# A nanobody against a TonB C-terminal domain

The binder covers a surface formed by a short helical stretch, the loop after it, and a second loop leading into another helix. Two leucines and a proline make up the nonpolar center, with polar and acidic side chains around it. The target is a TonB C-terminal domain-containing protein from unclassified Acidobacteriota, and the binder is a 119-residue nanobody. All structures and binding effects described here are computed, not measured.

Target sequence: MGGVVGGLPQAPPPPARVVRIGGQLVAPRKVRDVQPVYPDLAVQSRVSAVVILEARVDTRGHVKTVTVLKGHPLFDDAALAAVKQWRYQPLLLNGEPTEFILTVTVLFNLQNR

Starting nanobody: QVQLVESGGGLVQAGGSLRLSCAASGITLSSYENGWYRQAPGKERELVAGIINSRGSTYYADSVKGRFTISRDNAKNTVYLQMNSLKPEDTAVYYCAAFERRPGGRSYWGQGTQVTVSS

This is the structural model for those sequences.
Amino acid sequence: MGGVVGGLPQAPPPPARVVRIGGQLVAPRKVRDVQPVYPDLAVQSRVSAVVILEARVDTRGHVKTVTVLKGHPLFDDAALAAVKQWRYQPLLLNGEPTEFILTVTVLFNLQNR
Amino acid sequence: QVQLVESGGGLVQAGGSLRLSCAASGITLSSYENGWYRQAPGKERELVAGIINSRGSTYYADSVKGRFTISRDNAKNTVYLQMNSLKPEDTAVYYCAAFERRPGGRSYWGQGTQVTVSS
């Protein structure tokens, strides 16, 4: 019986893989969809807008970072707060959970206020 | 008894300036979202300018950007609207409003002050 090989060097962790959704790659299903809170300032004058954001989703399907790509001063905070609470099914590439980036759109429309 | 009282409206020639004031009692304005709205006859009320969050971030309607400035003096519990380079299309009743920073929270409105811009 040989001795146990001790002190095995730890392989460095692989760089985090982040893939961008688009083309042939379809985003996983959203499983928690938190609706944004409509700001009262905007309700009173019937202001509506579309906020476009970029979300980075981790390997567990949680939204980790969100940035505003095209915003509106009245709605950006509400859009960010909502999207940060979204959750997706994990993206599996070749059976491996993978982080992904996608563009999301948040509509602020008074029809349902 | 919460009260918002606007003042500073009046008649002014195009190109002129006015400063509107909204003095509050019964609430602390800095704990609320603050807005100036206007409504011309036959038109819908529109948000002109706002102080949106506790950090003091501001909003301006496109029609007034660069001409109007909203500000707040916390010691006087008063919000202001400085209106420069006034145009006839700025003619309206101007209202001060304050909204709690929570869903379904209370809102308070002043009675309004008339601004008339002659050509």

Numbering runs sequentially along each chain and follows no antibody scheme. Mutations are always in the binder, and each mutant is made from the running best and compared with it.

In the starting model, binder E33, Y37, L47 and F99 surround target L41, while binder I52 and Y59 cover target P73 and L74. Binder N53 and R55 engage target D77 through a hydrogen bond and a salt bridge, respectively.

## The CDR loops around target L41 and D77

As a result of N53A/R55S/F99W, predicted affinity decreases sharply. The mutant has no reliable pose, so its contacts are unknown. It removes both CDR2 side chains that bond to target D77 and enlarges the CDR3 ring lying against target D40, L41 and Q44. Either lost polar bonds or crowding could be responsible.

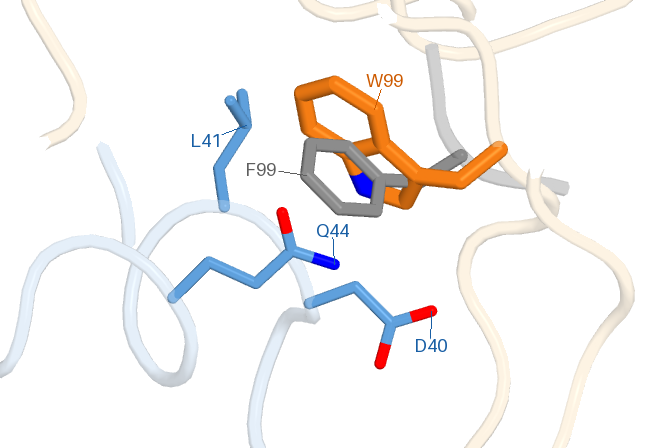
F99W beside target D40, L41 and Q44, with the old side chain in gray, the new one in orange and target residues in blue. These views use one predicted model apiece and draw its polar contacts as dashes; some don't hold up in repeat predictions, and the text doesn't count them.

Modeling suggests that, upon I52E/F99Y, the binder loses much of its affinity, and again no dependable complex emerges. Glutamate puts a charge where isoleucine covered nonpolar target P73 and L74, and tyrosine adds a hydroxyl to the ring at 99. Burying either group without a partner would be costly, but their effects cannot be separated.

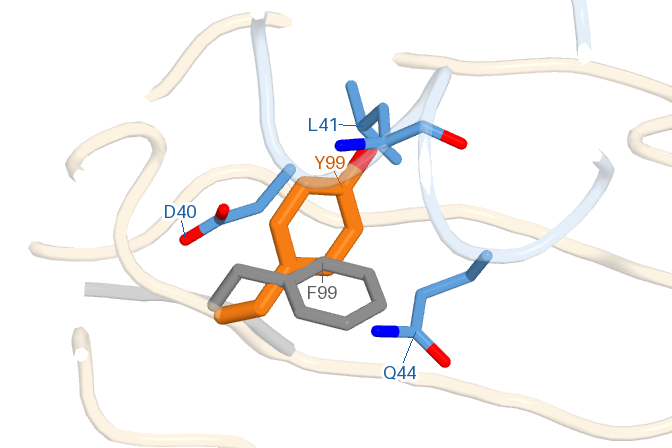
F99Y near target D40, L41 and Q44, with the mutant laid onto the earlier design's pose.

The N34S/G35A/F99W mutant's affinity is estimated to be far lower than that of the running best, and its placement is uncertain. CDR1 residues N34 and G35 only graze target L41 beforehand, so changing them may act through the binder's own shape. All three mutants so far alter F99, which casts suspicion on that change without isolating it.

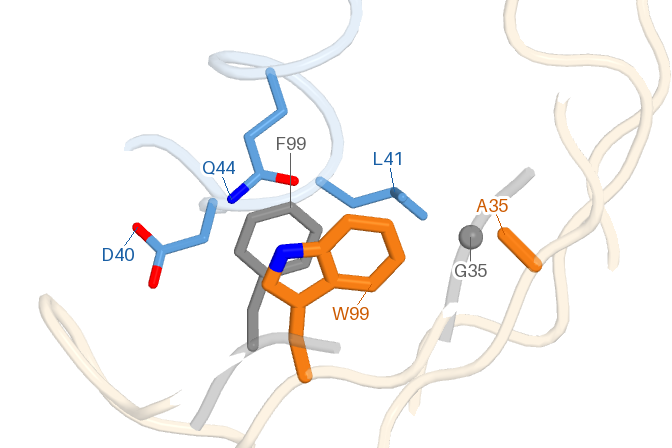
F99W and G35A beside target D40, L41 and Q44.

As for E33S, the binder is predicted to bind better, and the mutant becomes the running best. Serine rests against target L41 as glutamate did, and binder Y59 loses its contact with target P73, so the contacts do not explain the gain. Plausibly, a neutral residue is easier to accommodate than a carboxylate next to a leucine and near acidic target D40.

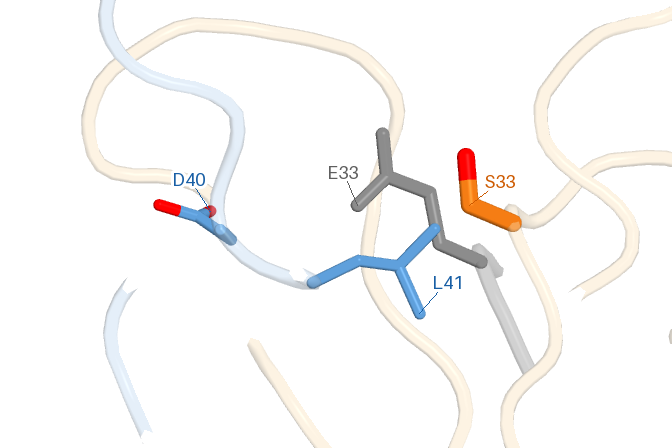
E33S beside target D40 and L41.

With R55T/E100D, computed affinity decreases. Threonine still touches target D77 but cannot form the arginine's salt bridge, and the hydrogen bond from binder N53 to D77 also disappears. In CDR3, residue 100 only brushes target D40 before and after. Leaving D77 without either polar partner is the likeliest cause, though neither mutation is tested alone.

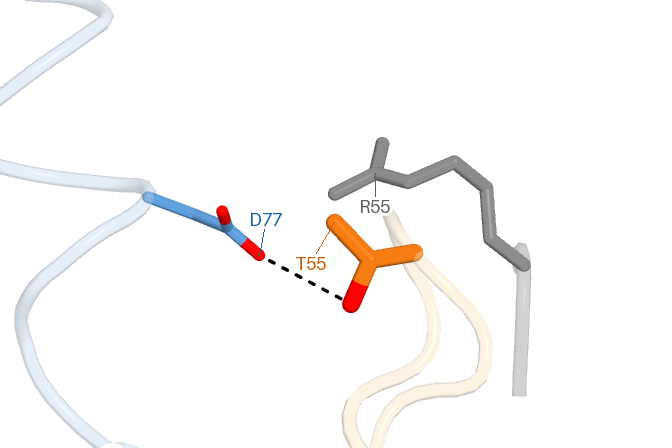
R55T beside target D77, with the old binder laid onto the new pose.

## CDR2 and CDR3 over the leucine patch

Modeling suggests that, upon I52P/Y59W, the binder gains affinity. In CDR2, proline covers target P73 and L74, where isoleucine in the running best reaches only L74. Tryptophan keeps the contact with L74 but trades target H72 for S45 and V47.

The framework contacts shift too. Binder R45 now lies against target Q44, and binder L47 forms a backbone-to-backbone hydrogen bond with Q44 in place of its bond to target S45. L47 also packs against S45 and leaves target L74, while binder Y37 stops packing against target L41. The rigid proline and broad indole appear to seat the binder differently, and both are carried forward.

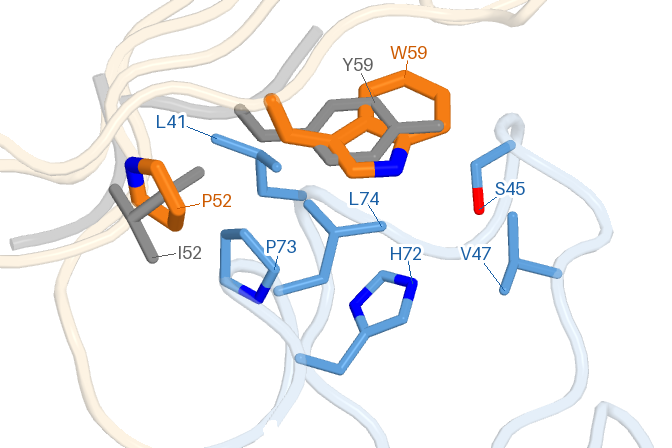
Y59W and I52P among target L41, S45, V47, H72, P73 and L74.

The F99M mutant's affinity is estimated to be lower than that of the running best. Methionine touches target D40 and L41 just as phenylalanine does. However, binder Y37, R45 and L47 each lose an interaction with target Q44, and Y37 and L47 resume earlier contacts. A flexible chain may support the new seating less well than a flat ring.

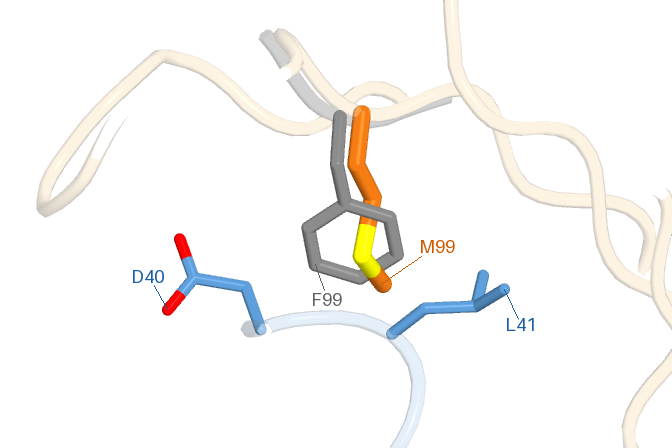
F99M beside target D40 and L41.

As for F99W, the binder is expected to bind far worse, and no reliable pose is found. Here tryptophan is the only change, which suggests that the space against target D40 and L41 takes a phenyl ring but not an indole. It may also have contributed to the two earlier losses involving F99W.

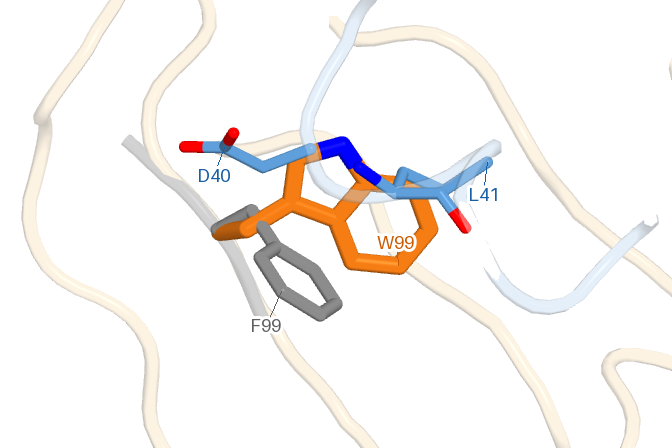
F99W near target D40 and L41, with the mutant laid onto the earlier design's pose.

As a result of S33N/R55K/E100S, predicted affinity increases, and this mutant becomes the running best. Asparagine at 33 only skims target L41, lysine gives up the salt bridge to target D77, and residue 100 has no stable contact before or after. The new contacts come from neighbors: binder P52 reaches target L41, N53 hydrogen-bonds to the backbone of target P73, and the S54 backbone bonds to target D77. Binder P103 loses its contact with target V37.

The salt bridge therefore seems dispensable when CDR2 supplies another partner for D77. Removing the charge at 100 may also suit this acidic surface, but no single mutation can take the credit.

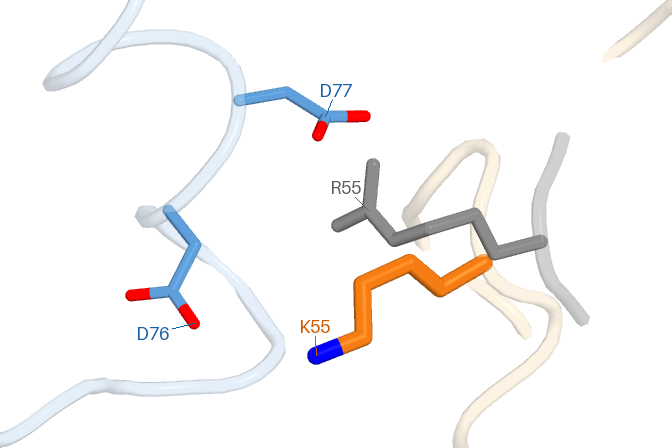
R55K beside target D76 and D77.

## CDR1 and CDR2 at target L41 and P73

Modeling suggests that, upon G35S, the binder loses a great deal of affinity and has no well-defined pose. Glycine makes only marginal contact with target L41. Since even a small side chain is poorly tolerated, its value probably lies in leaving room for the leucine or preserving the local backbone shape.

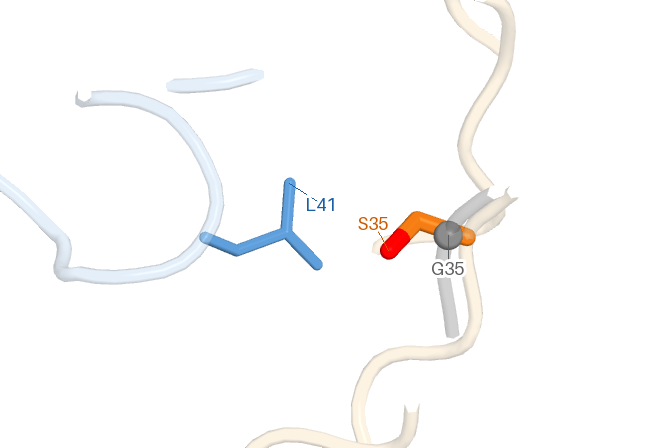
G35S near target L41, with the mutant laid onto the earlier design's pose.

The P52V/S57V mutant's affinity is estimated to be far below that of the running best. Valine at 57, in CDR2, turns a glancing contact with target P73 into real packing, but valine at 52 keeps only P73 and loses target L41 and L74. Binder W59 gains packing and a hydrogen bond with target H72, while binder R45 and L47 lose contacts with target Q44. The gains around H72 and P73 apparently cannot offset these losses.

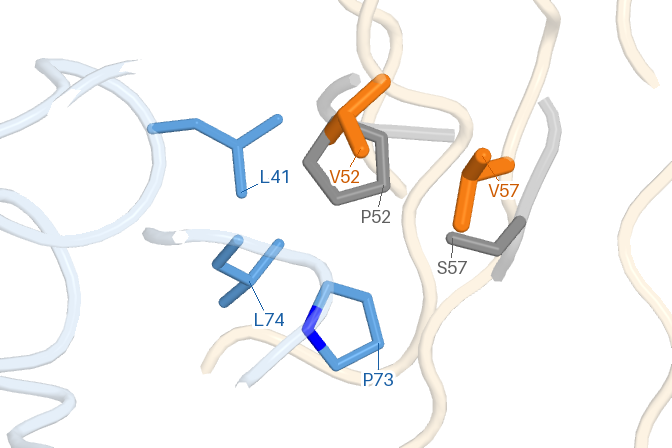
P52V and S57V beside target L41, P73 and L74.

As for N34W/G35F/S57D, predicted binding is much worse, and the binder cannot be placed with confidence. Two large aromatics replace residues that just reach target L41, and a charge arrives beside target P73. Crowding at 35 would agree with the serine result, although any of the three could contribute.

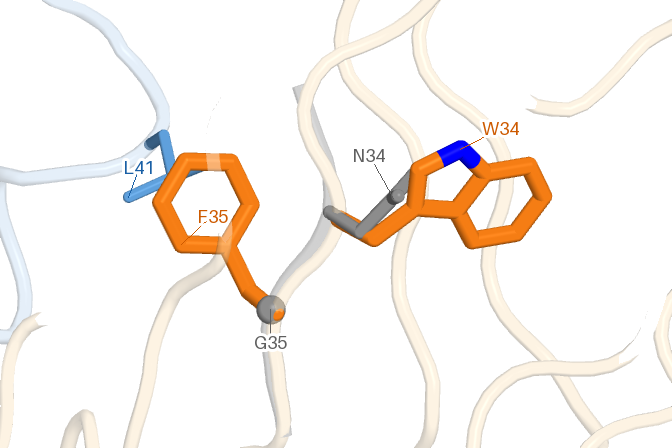
G35F and N34W near target L41, with the mutant laid onto the earlier design's pose.

With P52V alone, computed affinity falls steeply. Valine retains target P73 and L74 but loses L41. Binder W59 again picks up target H72, and binder F99 gains target Q44, but the hydrogen bonds from binder R45 and L47 to Q44 are lost. Proline thus seems to offer more than a nonpolar surface, perhaps fixing CDR2 in a shape compatible with those framework bonds.

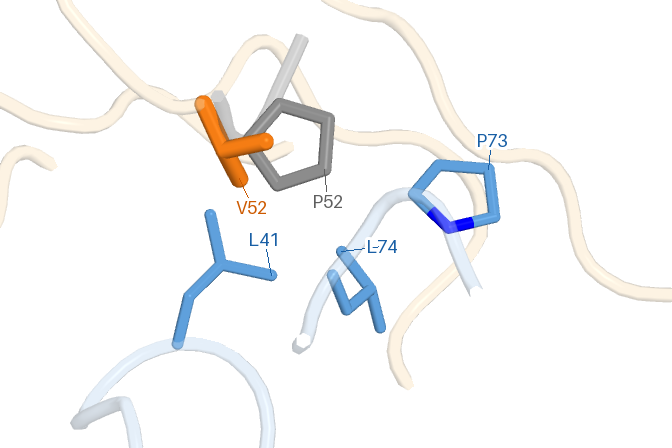
P52V beside target L41, P73 and L74.

Modeling suggests that, upon P52I/N53S/W59Y, the binder loses considerable affinity. Isoleucine misses target L41, serine drops the hydrogen bond to the target P73 backbone, and tyrosine leaves target S45 and V47 for H72 and P73. Binder N33 and Y37 gain packing against L41, but binder L47 moves its backbone bond from target Q44 back to S45. Restoring the original residues at 52 and 59 appears to restore much of the original seating.

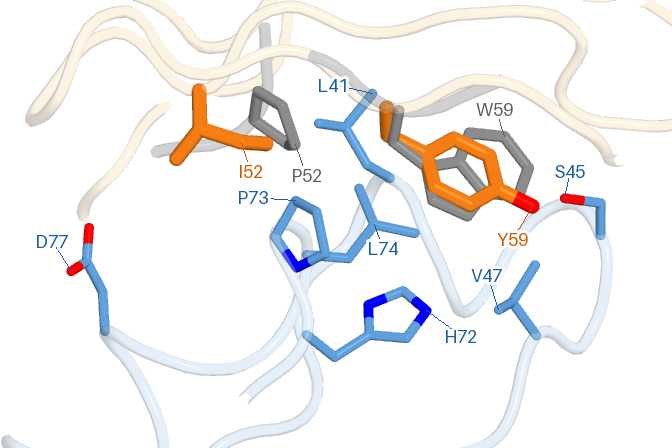
W59Y and P52I among target L41, S45, V47, H72, P73, L74 and D77.

The N34G/P52I mutant's affinity is estimated to be much lower than that of the running best. Residue 34 stays at the fringe of target L41, while isoleucine holds only L74 of the proline's three target partners. Binder W109 gains packing against target Q44, but binder R45 and L47 lose their bonds to it. This matches the other proline replacements, though N34G may add to the loss.

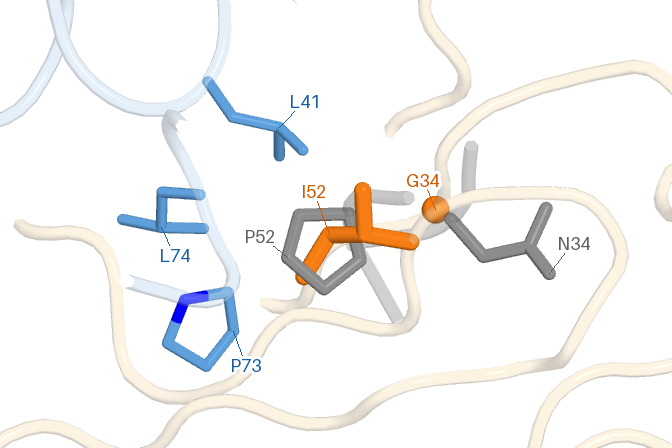
P52I and N34G beside target L41, P73 and L74.

As for N53D/F99V, the binder is predicted to bind far worse. Aspartate lacks the amide donor of asparagine, loses the bond to the target P73 backbone and sits near target D77, where repulsion is plausible. Valine still contacts target D40 and L41 but offers less surface than phenylalanine. Binder Y37 and R45 stop packing against target Q44, and Y37 replaces binder P52 against L41. Both mutations could contribute.

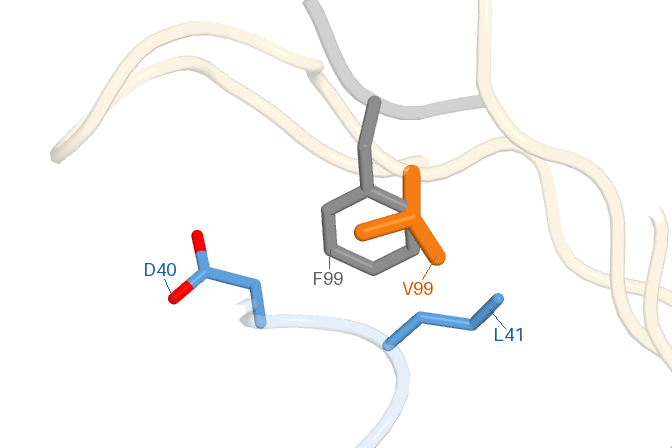
F99V beside target D40 and L41.

## The assembled interface

The overall best design is the one produced by S33N/R55K/E100S, and it differs from the start by E33N/I52P/R55K/Y59W/E100S. It is predicted to bind far better than the starting nanobody, and its interface is modeled with confidence.

Final nanobody: QVQLVESGGGLVQAGGSLRLSCAASGITLSSYNNGWYRQAPGKERELVAGIPNSKGSTWYADSVKGRFTISRDNAKNTVYLQMNSLKPEDTAVYYCAAFSRRPGGRSYWGQGTQVTVSS

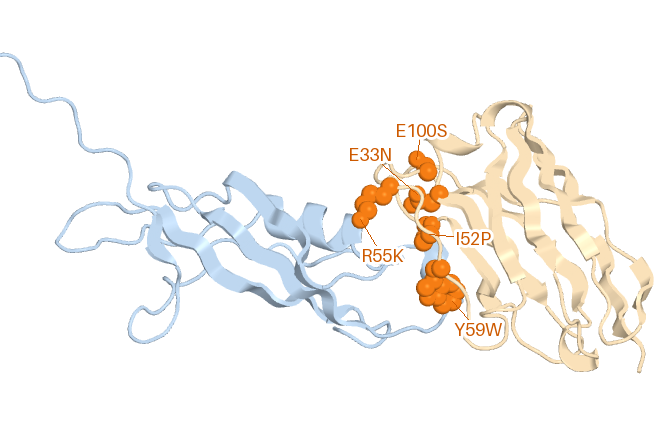
The final complex, with the target in pale blue, the binder in pale orange and side chains that differ from the start as orange spheres.

## What the target favors

The predictions favor close nonpolar coverage of target L41, P73 and L74. Proline at binder position 52 spans all three, tryptophan at 59 covers target S45, V47 and L74, and phenylalanine at 99 lies against target D40 and L41. The evidence for P52 and F99 includes single mutations, whereas W59 is only tested in combination.

Around this center, the models favor specific polar partners. Binder Y37 hydrogen-bonds to the target L41 backbone, binder R45 and the L47 backbone bond to target Q44, and binder E44 forms a salt bridge with target R46. In CDR2, N53 bonds to the target P73 backbone and S54 to target D77, with no salt bridge needed from position 55.

Position 35 is best left as glycine, and a neutral residue is preferred at 33. The predictions argue against replacing P52 or making residue 99 larger, smaller or more flexible. They also tentatively disfavor acidic side chains at 52, 53 and 57, each seen only alongside other mutations. Extra contacts with target H72 do not appear to compensate for losing the framework's hold on target Q44.